The target was a FliM/FliN family flagellar motor switch protein from Yersinia pestis: ARPPPPPLAAVQLEDLPQTLVMEIGRLTLPLGEIKQLAVGQTLACQTHCYGEVNICLNGQSVGRGSLLRCDEKLVVRIAQWGLQNGENIME

The starting minibinder had 92 residues: MKELNFRVSEKLAAELKAMADGKKKSAAVEVEVVNPEVPTAALFDDDGKVFPARYVLHAVLDPENGTVEMALSFGAVITSKQFNELAKKYNQ

The predicted pose of the binder on its target:
Amino acid sequence: ARPPPPPLAAVQLEDLPQTLVMEIGRLTLPLGEIKQLAVGQTLACQTHCYGEVNICLNGQSVGRGSLLRCDEKLVVRIAQWGLQNGENIME
Amino acid sequence: MKELNFRVSEKLAAELKAMADGKKKSAAVEVEVVNPEVPTAALFDDDGKVFPARYVLHAVLDPENGTVEMALSFGAVITSKQFNELAKKYNQ
């Protein structure tokens, strides 16, 4: 007996992409400056130098990493991974 | 380096100006960082496996202060299989 195979979408559950978010810096601009921005203009954002960053999925911390600066590169090295026992790690 | 420089694209300018016009309260836009010569955003595990990342700017209107607050983040795409592999590696 060979029932109809499931649709191809069933294979996609294991391959669904998810986006991890790791905040590294901030910038605040007044609305007057926003209105005068030109396409192609360069803005500067200060980075969070040194320390751990949260690695977040869908707003929930799923790990921690170390923000490292090597000359021209910023990278995050995973230091801890996994959902905590029902609680997020507080910052 | 304490500063990252990013370029205002047509999409970013449009989203921010829509916020200044009161038509949107927030936006998320991929941005090009122009400081470094090489691709820079990456996430590494203990075995040196690389998860490529991109820069994303998250912007939120602050109408009380008349500003837009922006946060620059790494956004790394990972599959559920990769997520489970990391969980096994770091928890067992």

The site was an extended one, built largely from strands. Binder strand 1 formed backbone hydrogen bonds along target G40 to T47, strand 3 paired around target V76, and strand 5 ran along target Q18 to L31. The binder's first helix lay against target I34 and K35, and its second against target I78 and W81.

All structures and binding effects here were computed, and only experiments could confirm them. Each design was compared with the baseline, meaning the best design up to that point.

## Design 1: V38L

V38L was predicted to leave binding about the same. In this binder loop, valine touched target K73, and the longer leucine reached target L74 as well. The extra reach brought no clear benefit, so the starting design remained the baseline.

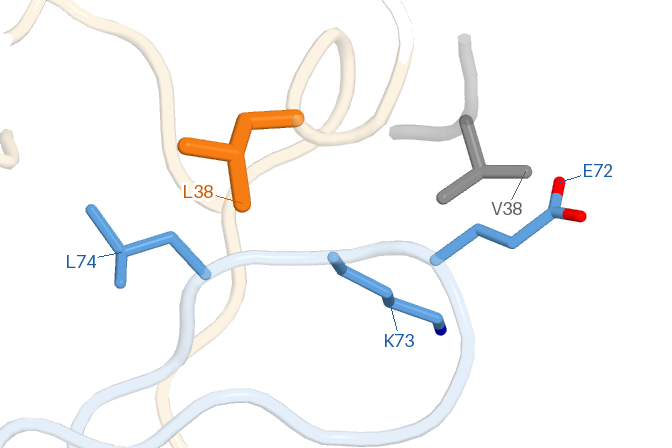
V38L beside target E72, K73 and L74, with the old side chain in gray, the new one in orange and target residues in blue. Here and below, any dashes link polar atoms that lie close in one sampled model; the description keeps to bonds found in a majority of the models.

## Design 2: V8M and I78M

Together, V8M and I78M made little difference to predicted binding. In binder strand 1, M8 kept valine's contacts and added target L37, A38 and V39. In strand 5, M78 still met target L20 but stopped packing against Q18, while binder K17 lost its hydrogen bond to target L37. Gains and losses may have cancelled, and neither replacement was kept.

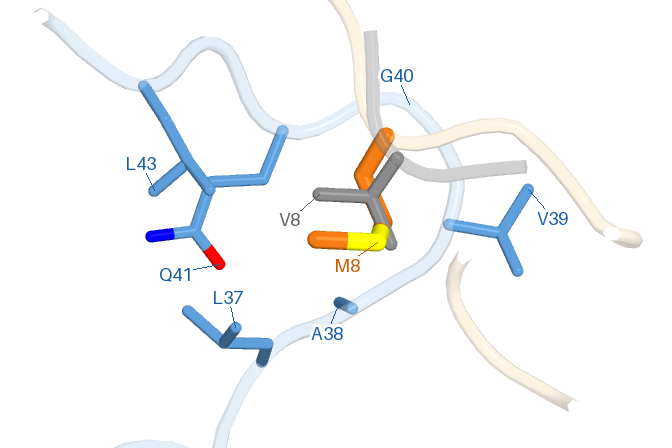
V8M with target L37 to Q41 and L43.

## Design 3: F44M

F44M was predicted to strengthen binding and entered the baseline. Like phenylalanine, methionine at this strand 3 position rested against target V75 and made backbone hydrogen bonds with target V76 and I78. The gains came elsewhere: binder E3 hydrogen-bonded to target Q46, and binder K17 and E37 packed against target L37 and R69, respectively. A flexible side chain may have let the interface settle, though the local contacts did not explain the improvement.

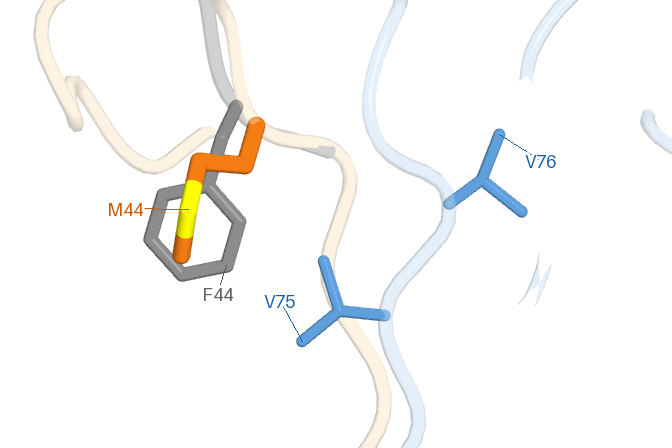
F44M next to target V75 and V76.

## Design 4: L4K and L16V

The design carrying L4K and L16V was less likely to bind, by the model, and was dropped. In strand 1, lysine preserved the backbone bond to target C45 but lost leucine's packing against target T47 and L74. In helix 1, valine still touched target I34. Trading a hydrophobic side chain for a charge at position 4 was a plausible cause, but neither replacement was tested alone.

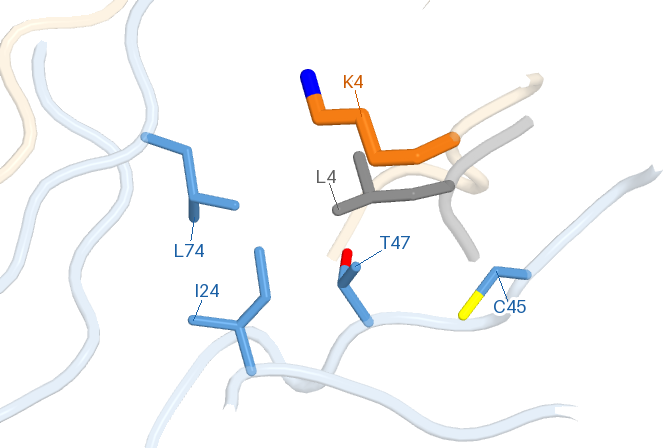
L4K among target I24, C45, T47 and L74.

## Design 5: R7H

Predicted binding held steady with R7H. Arginine in strand 1 had leaned on target G40, whereas histidine only grazed target G40, Q41 and T42. That suggested the arginine contact contributed little. The baseline was unchanged.

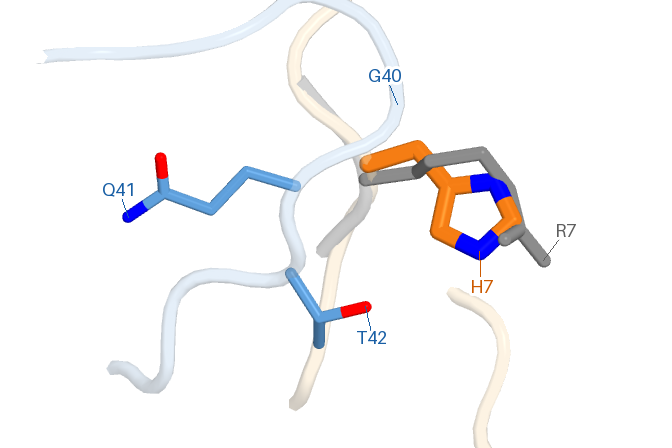
R7H alongside target G40, Q41 and T42.

## Design 6: F74A

By the model, F74A made the binder more likely to bind, and it joined F44M in the baseline. The phenylalanine in strand 5 had contacted target M22, I24, L74, V75 and V76, while alanine retained only the backbone bond to M22. Losing so much hydrophobic contact is usually costly, and the contacts did not explain the gain. One possibility was that the ring had crowded this part of the interface.

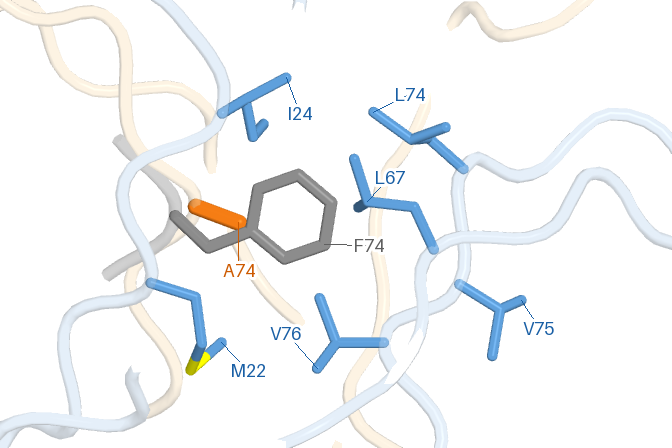
F74A with target M22, I24, L67 and L74 to V76.

## Design 7: M70K

M70K was predicted to weaken binding and was not kept. Lysine in strand 5 maintained methionine's backbone bond to target L27 and its packing against target L27 and L29. Elsewhere, binder L4, L16 and K17 lost packing with target I24, I34 and L37, respectively. Lysine's carbon chain can mimic methionine, but its charged tip probably suited these leucines poorly.

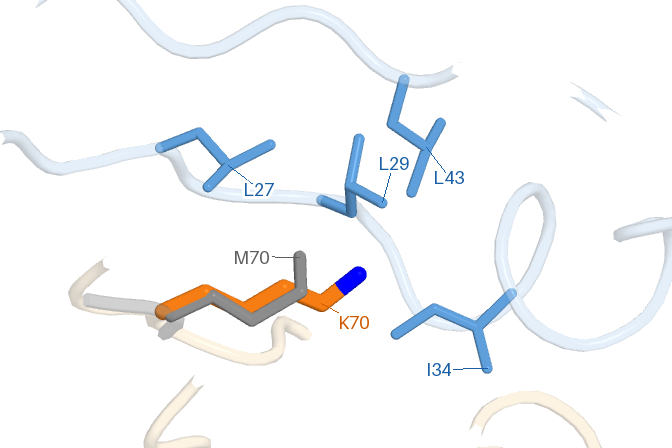
M70K near target L27, L29, I34 and L43.

## Design 8: N5M and M70R

Combining N5M with M70R weakened predicted binding greatly, and both were discarded. M5 in strand 1 added target A44 to the existing contact with T42. R70 held methionine's contacts with target L27 and L29, but binder L4 lost target I24 and binder T67 lost target P30. The result fitted the idea that positive charge was unwelcome at position 70, although N5M could have shared the blame.

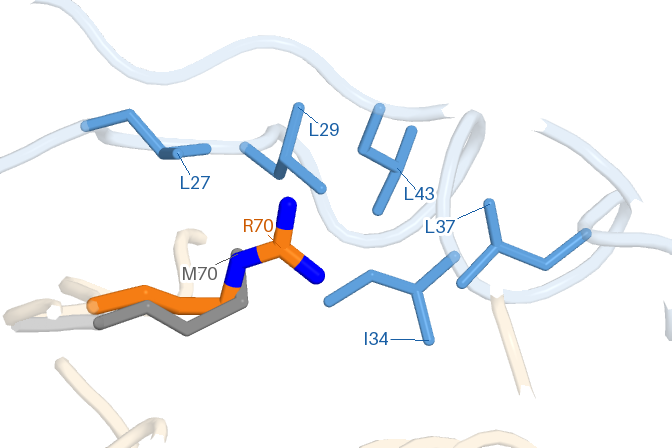
M70R near target L27, L29, I34, L37 and L43.

## Design 9: K2R

K2R had no appreciable effect on predicted binding, so lysine stayed. Both residues hydrogen-bonded to target T47 through the backbone of the binder's opening loop. A swap between long, positive side chains would be expected to leave such bonds alone.

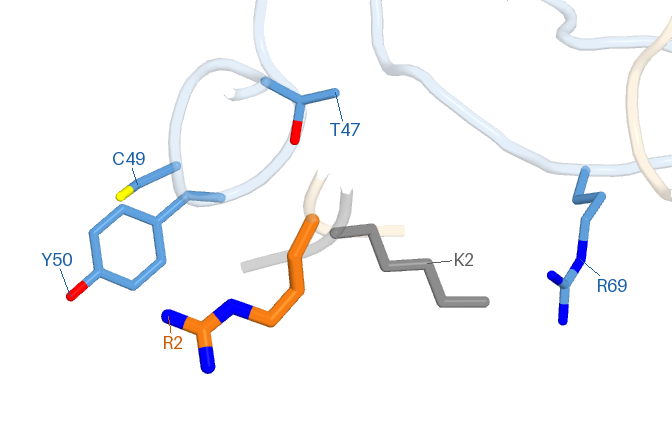
K2R with target T47, C49, Y50 and R69.

## Design 10: L16F

With L16F, the binder was about as likely to bind as the baseline, by the model. The larger ring in helix 1 kept leucine's contact with target I34 and reached target L37, but binder K17 lost both its packing and its hydrogen bond there. One contact seemed to substitute for another, and leucine was retained.

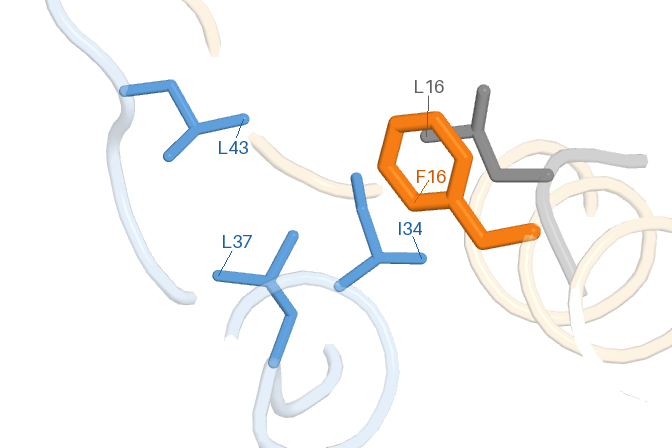
L16F facing target I34, L37 and L43.

## Design 11: A71H

A71H left predicted binding essentially unchanged. Alanine in strand 5 already touched target E23 and R26, and histidine added a hydrogen bond to E23, while binder K17 lost packing against target L37. New hydrogen bonds often gain little because they displace bonds to water, which may have applied here. The replacement was not carried forward.

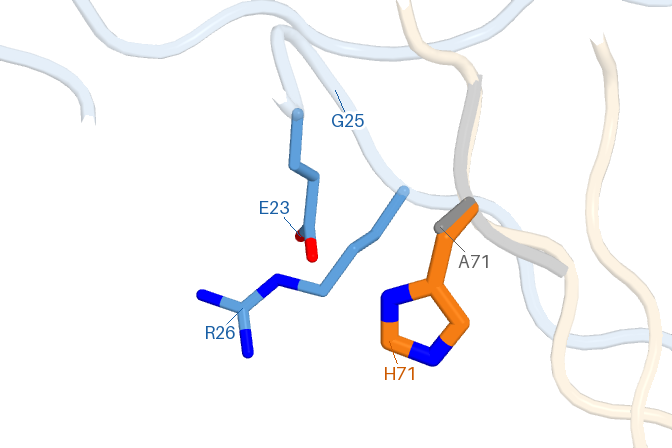
A71H beside target E23, G25 and R26.

## Design 12: L86A

The model predicted weaker binding for L86A. Leucine in helix 2 had nestled against target I78 and W81, whereas alanine only brushed W81. Its methyl group was probably too short to cover this hydrophobic patch, and the baseline kept L86.

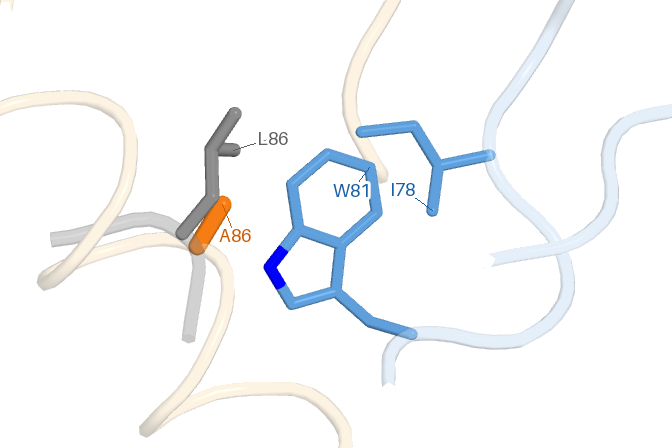
L86A opposite target I78 and W81.

## Design 13: S73E and G75V

S73E and G75V together were predicted to strengthen binding, and both entered the baseline. Serine and glycine in strand 5 had made only faint contact, while both new side chains packed against target V21. Binder L43, V50 and A74 also gained packing with target I55, K73 and M22, respectively, though binder A71 lost target R26. Valine favors strands far more than glycine does and may have steadied this one, but the credit could not be divided between the replacements.

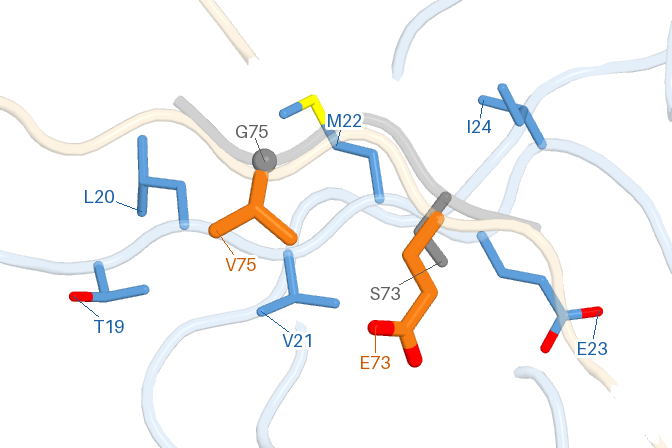
S73E and G75V along target T19 to I24.

## Design 14: A71Y

A71Y neither strengthened nor weakened predicted binding noticeably. Tyrosine kept alanine's contact with target E23 and reached target R26, but binder E69 lost its salt bridge to that arginine. As with histidine, a larger side chain offered no clear advantage, so alanine remained.

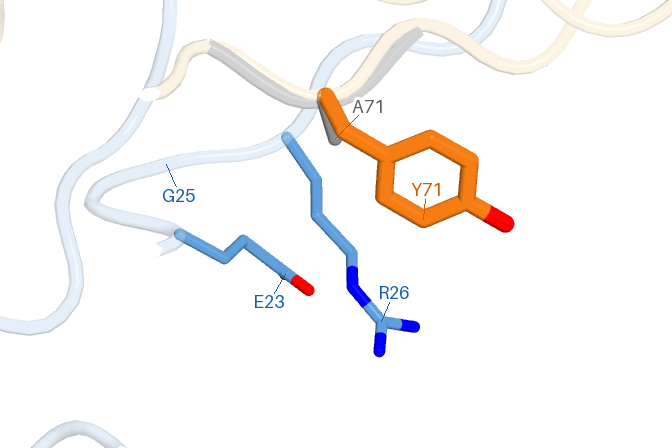
A71Y beside target E23, G25 and R26.

## Design 15: A41Q

A41Q made binding less likely, by the model, and was set aside. Both residues at this strand 3 position only skimmed target L74. Binder V38 lost target R69 and K73, and binder L43 lost target I55, although binder L4 gained target L74 and binder M44 gained target C70. The longer, polar glutamine may have disturbed the fit of the strand and its preceding loop.

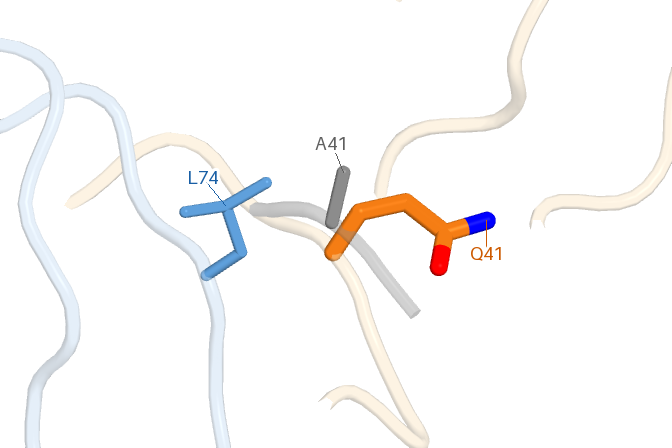
A41Q next to target L74.

## Design 16: K2D and L72M

Pairing K2D with L72M gave much the same predicted binding, and neither was adopted. Aspartate kept the backbone bonds to target T47 and exchanged packing against target C49 for a hydrogen bond to Y50. In strand 5, methionine preserved leucine's contacts with target I24 and C45 and added packing against G25, while binder F6 lost target C45. The preserved backbone bonds may have made both replacements tolerable.

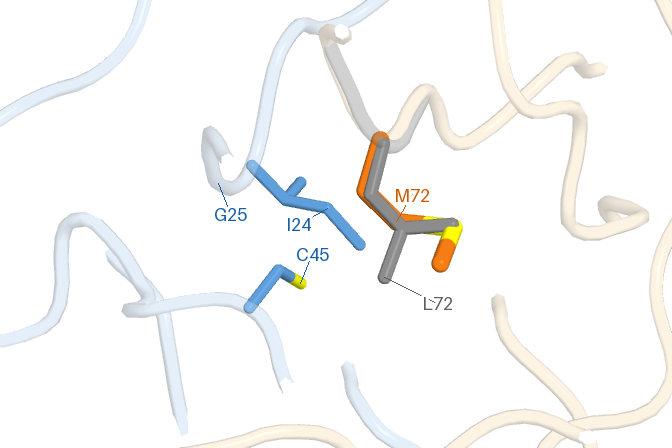
L72M with target I24, G25 and C45.

## The final design

Design 13 was the best overall, carrying F44M, S73E, F74A and G75V, and by the model it was far more likely to bind than the start.

Its sequence was: MKELNFRVSEKLAAELKAMADGKKKSAAVEVEVVNPEVPTAALMDDDGKVFPARYVLHAVLDPENGTVEMALEAVAVITSKQFNELAKKYNQ

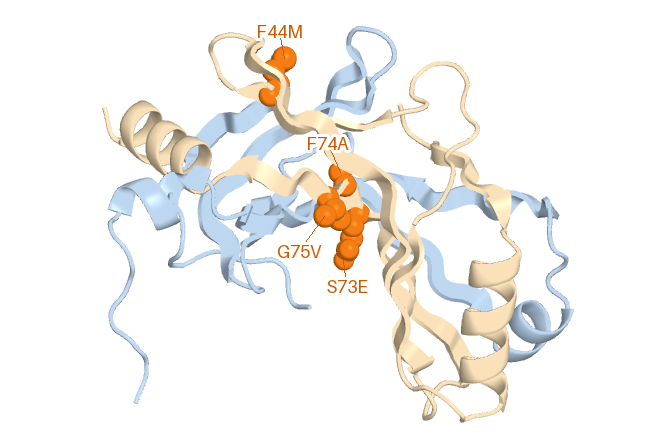
The final complex, with the target in pale blue, the binder in pale orange and the side chains changed from the start as orange spheres.

The predictions favored a binder that paired with the target's backbone through strands 1, 3 and 5 and covered the adjoining surface with hydrophobic side chains. The clearest cases were binder M70 against target L27 and L29, and binder L86 against target I78 and W81, a patch shared with binder F83 and Y90. Binder L4, F6 and V8 lined the strand 1 contact, though the evidence for keeping L4 came from a paired replacement.

Bigger was not always better. The model preferred methionine at binder position 44 and alanine at 74 over phenylalanine, along with the binder pair E73 and V75 against target V21. Binder positions 2, 7, 38 and 71 tolerated the alternatives tried without benefiting. The predictions argued against a positive charge at binder position 70 and possibly at 4, against glutamine in place of the small A41, and against trimming L86 to alanine.